# Mutating a nanobody against a ParE-like toxin domain

The target, a ParE-like toxin domain-containing protein from Verrucomicrobiota, possibly one domain of it: MTIPSSGTQEFWQLYRALPLPVRMLARKNYALWSANAFHPSLHFKSIGKPNWSVRVGDHYRAVGKFTGDSFLWQWIGTHEDYNKRF

The starting nanobody (VHH): QVQLVESGGGLVQAGGSLRLSCAASGRTSGILFMGWFRQAPGKEREFVAVVAWRDGSTDYAHSVKGRFTISRDNAKNTVYLQMNSLKPEDTAVYYCAVIAYDEFGFAEEYWGQGTQVTVSS

The target site spans loop residues M1 to P4, N36, F38, K49, P50, G68 and D69, strand residues S46, W52, F66 and T67, and helical A35. Numbering runs sequentially along each chain, without an antibody scheme. All structures and effects here are computed, with designs judged at their predicted interface, and none is measured.

## 1. What does E108W do?

Prediction: The mutant ranks far worse than the starting design. In CDR3, E108 lies against the target's K49, whereas the tryptophan mutant cannot be placed reliably. A bulky, neutral ring may be a poor substitute for an acid beside that lysine.

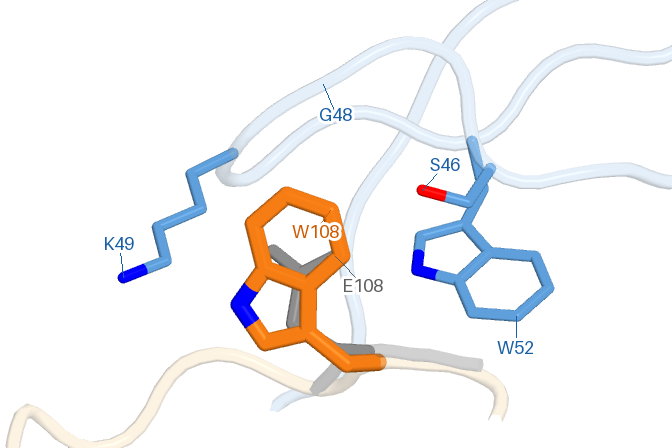
E108W, with the old side chain in gray, the new one in orange and target residues S46, G48, K49 and W52 in blue. Here and below, any dashes link polar atoms that lie close in one sampled model; some don't hold up in repeat predictions, and the text doesn't count them.

## 2. How do F33W and I99V fare together?

Prediction: They bring a large predicted loss. F33 in CDR1 contacts the target's M1, I3 and F66, while I99 in CDR3 meets its F38 and W52. The mutant's binding mode is uncertain. Enlarging one side chain and shortening the other could each disturb this hydrophobic fit.

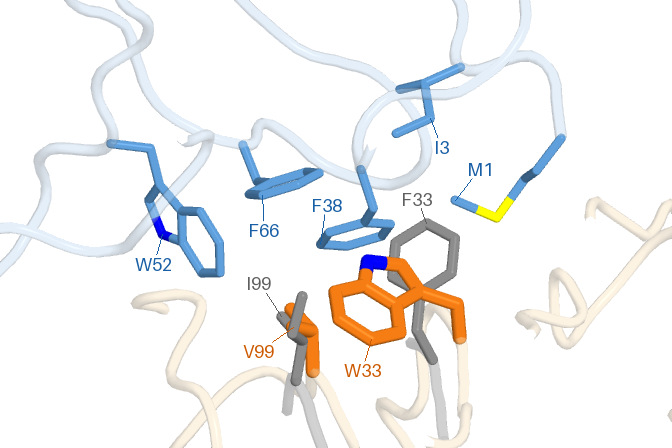
F33W and I99V with target M1, I3, F38, W52 and F66.

## 3. What happens with S57L?

Prediction: It ranks far worse. The small S57 in CDR2 rests against the target's M1, and with leucine no dependable arrangement emerges. Leucine might seem a natural partner for methionine, but it adds bulk and removes a hydroxyl.

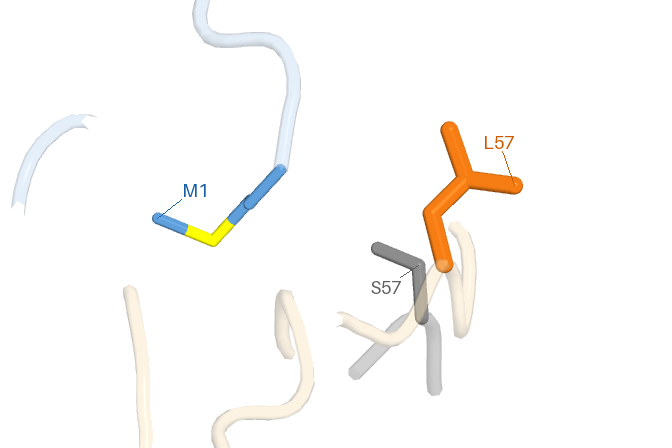
S57L with target M1.

## 4. What comes of pairing A52L with S57A?

Prediction: The result is a large predicted loss. Both positions are in CDR2, where A52 only grazes the target's M1 and S57 sits against it. The mutant's placement is too doubtful to show which mutation matters.

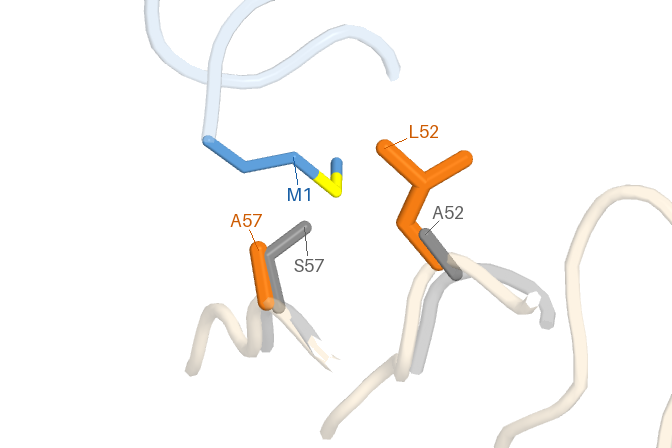
A52L and S57A with target M1.

## 5. What is the effect of L32V?

Prediction: This mutant ranks far worse. L32 in CDR1 leans on the target's F66. Valine is also hydrophobic but shorter, so it may miss the ring, though the modelled complex is too uncertain to confirm this.

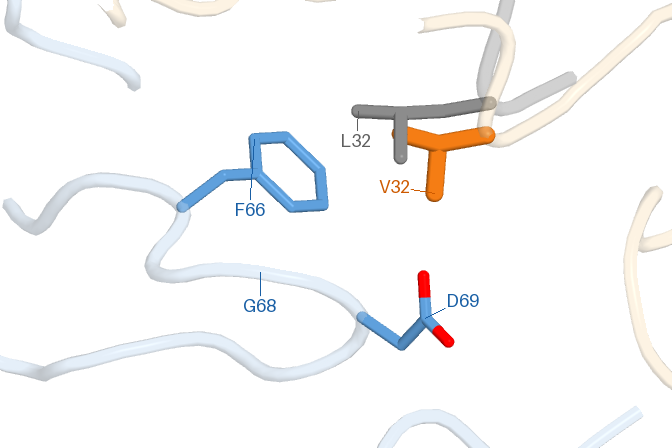
L32V with target F66, G68 and D69.

## 6. How does S57T combine with A107L?

Prediction: The pair ranks far worse, without a trustworthy docking position. Originally, S57 touches the target's M1, while A107 in CDR3 contacts target F66 and hydrogen-bonds through its backbone to target W52. Leucine could crowd that close approach, but threonine may also contribute.

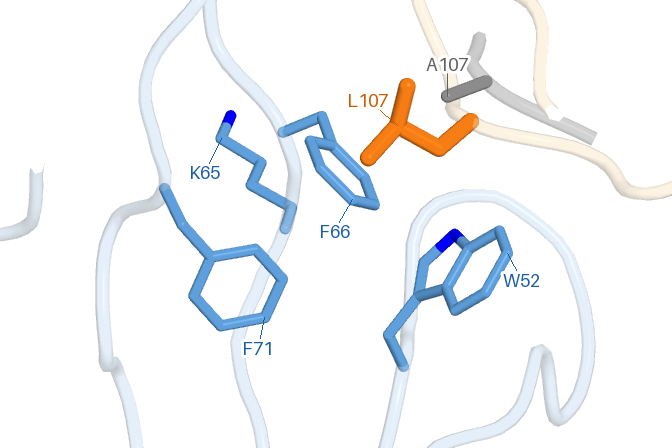
A107L, laid onto the earlier design's pose, with target W52, K65, F66 and F71.

## 7. What does S57A do alone?

Prediction: It gives a predicted loss. Alanine removes the hydroxyl beside the target's M1 and leaves the binding mode unsettled. Since both smaller and larger replacements lose ground, bulk alone cannot explain the preference for serine. The drop is milder than in mutant 4, suggesting that A52L adds harm there.

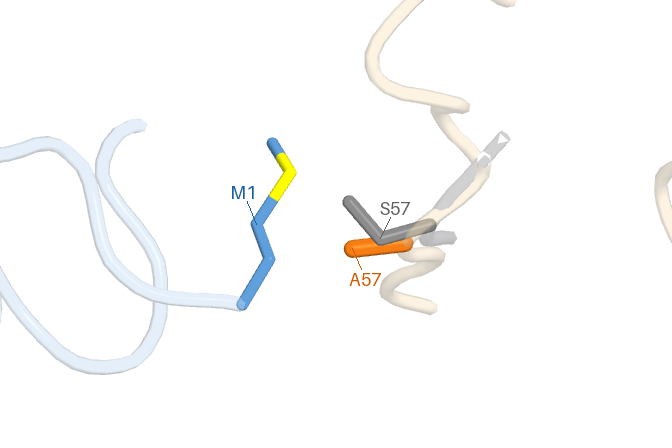
S57A with target M1.

## 8. Where do F104Y and F106L lead?

Prediction: They lead to a large predicted loss. In CDR3, F104 only brushes the target's K49, whereas F106 lies against its K49 and P50. Aromatic faces suit proline rings and lysine chains, so losing F106 is a plausible cause, but the mutations are not separated and the mutant's position is unreliable.

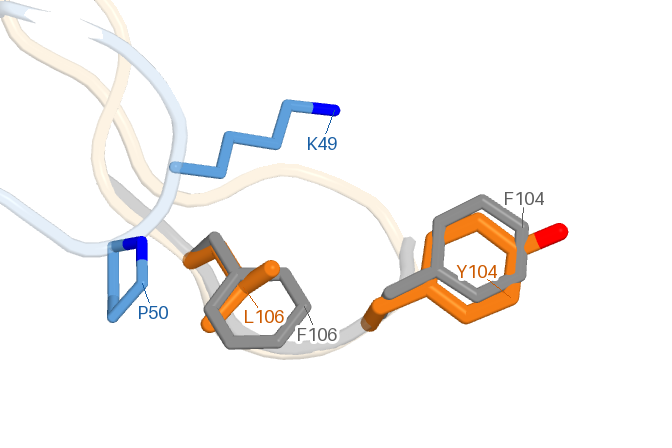
F104Y and F106L with target K49 and P50.

## 9. How does T58P compare?

Prediction: It ranks worse, so the starting design remains the best so far. This CDR2 position has only marginal contact with the target's M1 before and after, which does not explain the loss. Proline may restrict the backbone unfavorably.

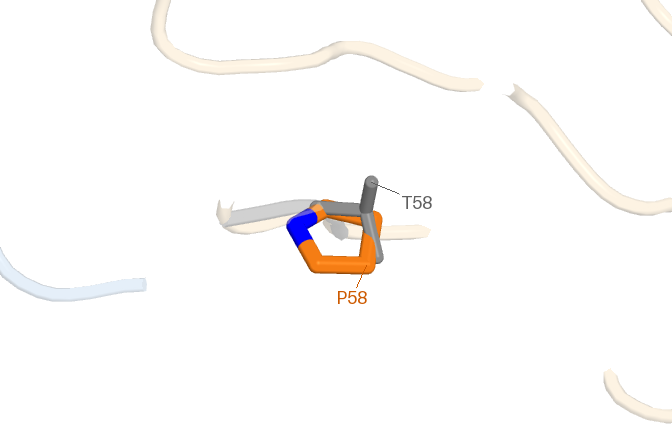
T58P, with no target residue close enough to be drawn.

## 10. What follows from A52K?

Prediction: The mutant ranks better and becomes the best design so far. Where alanine scarcely reaches the target's M1, lysine lies against it and hydrogen-bonds to the backbone of target T2. The gain plausibly comes from a long, flexible chain with a hydrogen-bond donor at its tip, a combination that the leucine of mutant 4 lacks.

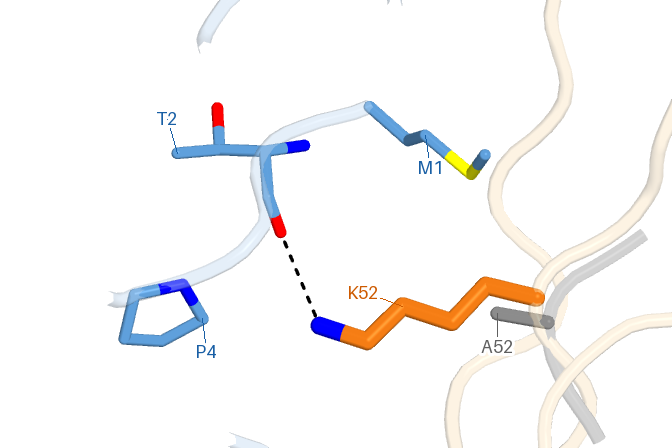
A52K with target M1, T2 and P4.

## 11. What does L32V do alongside K52?

Prediction: It ranks far worse than the best design so far. Valine gives up leucine's contact with the target's F66 and only skims its D69. Elsewhere, binder K52 gains contact with target D69 and binder I99 with F66, while binder S57 loses M1 and binder Y101 loses F66. Shortening this one side chain seems to shift the wider interface.

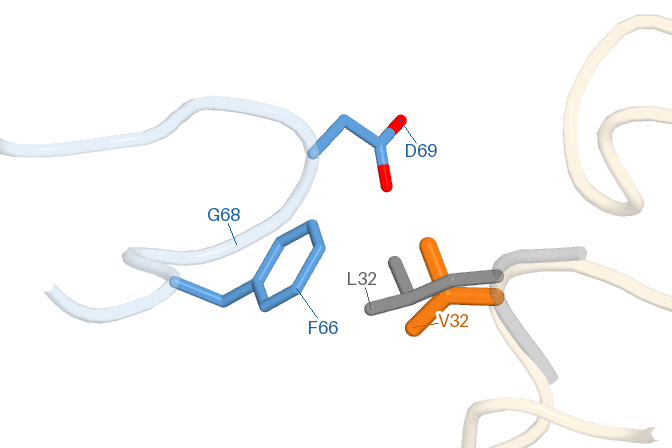
L32V with target F66, G68 and D69.

## 12. What is the result of F104L?

Prediction: The ranking is about the same, and F104 stays. Either side chain makes only glancing contact with the target's K49, so the aromatic ring appears to contribute little at this CDR3 position.

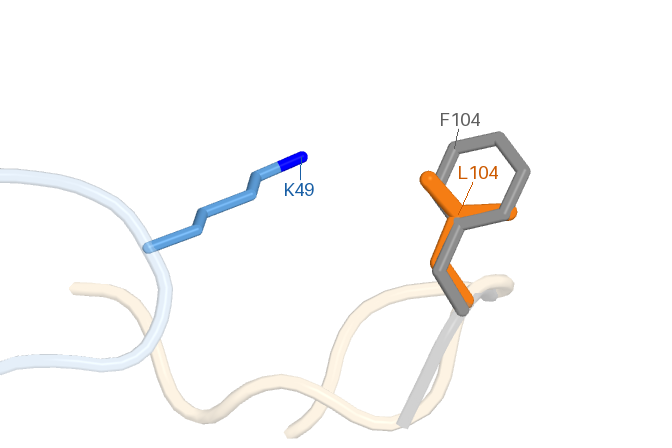
F104L with target K49.

## 13. How does L32A fare?

Prediction: A large predicted loss follows, and the complex cannot be modelled with confidence. Alanine removes most of the side chain that meets the target's F66. Together with both valine mutants, this suggests that position 32 needs leucine's reach.

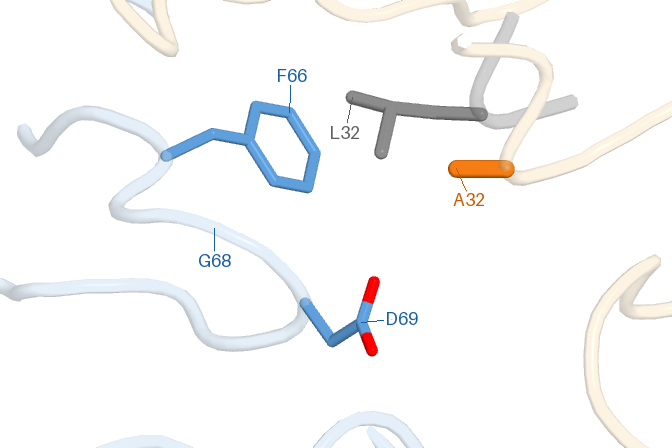
L32A with target F66, G68 and D69.

## 14. What happens with T58M?

Prediction: There is essentially no change, and the mutation is not kept. Methionine, like threonine, remains at the fringe of the target's M1, so its extra length apparently finds nothing to grip.

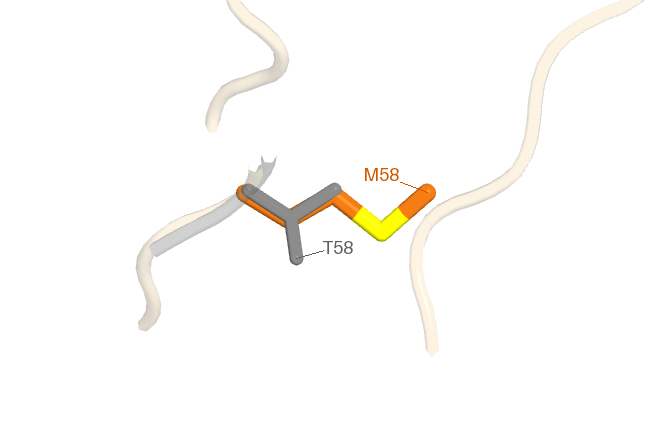
T58M, with no target residue near enough to be drawn.

## 15. What do T58W and E109F do together?

Prediction: They give a predicted gain, and both join K52 in the best design so far. Position 58 goes from slight contact with the target's M1 to a backbone-to-backbone hydrogen bond with it. In CDR3, E109 touches target S46 and W52 and hydrogen-bonds to the S46 backbone; F109 keeps only the W52 contact, while binder E108 gains a hydrogen bond to S46.

Phenylalanine plausibly suits the target's tryptophan ring, with the neighboring glutamate taking over the polar role. Neither mutation is tried alone, so the credit cannot be assigned.

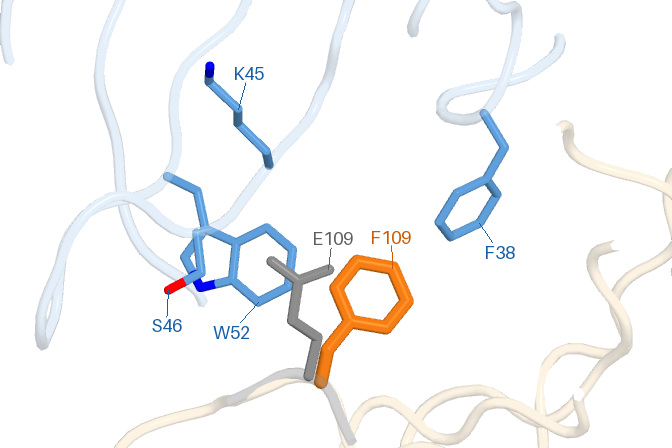
E109F with target F38, K45, S46 and W52.

## 16. What is the effect of D59I?

Prediction: It ranks better and is carried forward. In CDR2, D59 hydrogen-bonds to the backbone of the target's M1 and touches its N36. Isoleucine rests against both residues but cannot make that bond, and binder W58 also loses its backbone bond to M1. Nonpolar contact with methionine, perhaps with less cost for shielding a charge from water, seems to outweigh those bonds.

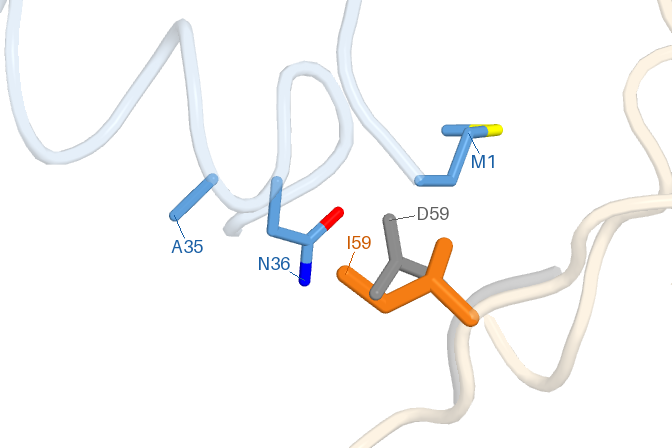
D59I with target M1, A35 and N36.

## 17. How does V50I compare?

Prediction: It ranks about level with the best design so far, so V50 stays. Both side chains at this CDR2 position contact the target's F38, and the extra carbon brings no apparent benefit.

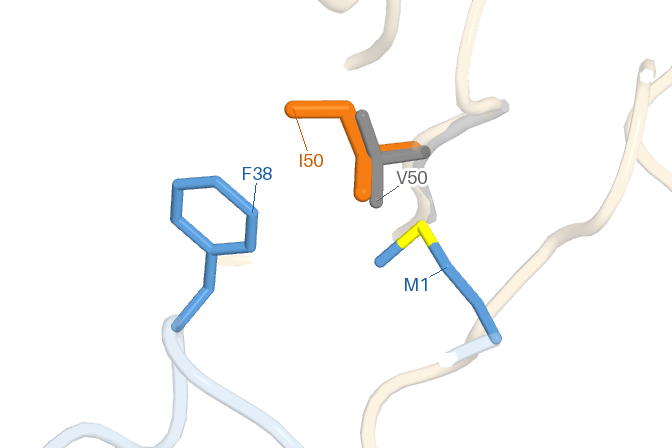
V50I with target M1 and F38.

## What does this target want from a binder?

The best design overall is mutant 16, carrying A52K, T58W, D59I and E109F. It ranks far better than the start and has a confidently predicted interface.

Its sequence: QVQLVESGGGLVQAGGSLRLSCAASGRTSGILFMGWFRQAPGKEREFVAVVKWRDGSWIYAHSVKGRFTISRDNAKNTVYLQMNSLKPEDTAVYYCAVIAYDEFGFAEFYWGQGTQVTVSS

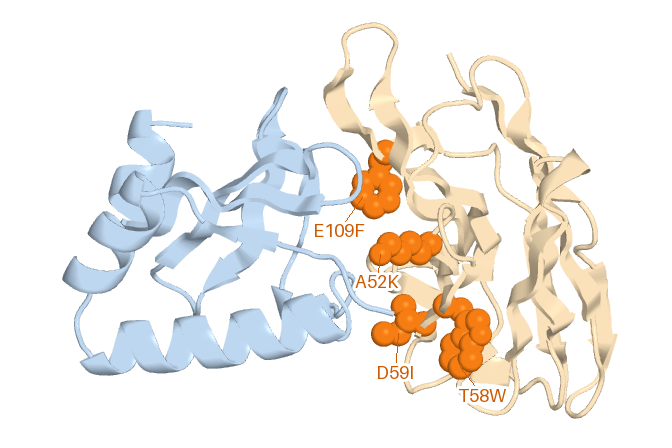
The final complex, with the target in pale blue, the binder in pale orange and side chains that differ from the start as orange spheres.

The predictions favor hydrophobic cover for the target's aromatic residues. Binder L32, F33, Y101 and A107 meet target F66; binder F33, F47, V50, I99 and F109 meet target F38; and I99 and F109 also contact target W52. Around the target's M1, they favor nonpolar I59, serine at 57 and a lysine at 52 that reaches the backbone of target T2.

Polar partners complete the modelled interface. Binder R54 forms a salt bridge with target D69 and binder D102 with target K49, while binder Y101 hydrogen-bonds to the backbone of target T67 and G68. None of these three is mutated, so their importance is untested. Binder E108 bonds to target S46 and, like binder F106, lies against K49.

Binder positions 50 and 104 tolerate the conservative swaps tried, and 58 accepts large side chains. The predictions argue against shortening L32, replacing S57, or placing proline at 58 or tryptophan at 108. They also favor leaving F33, I99, F106 and A107 alone, although that evidence comes only from paired mutations.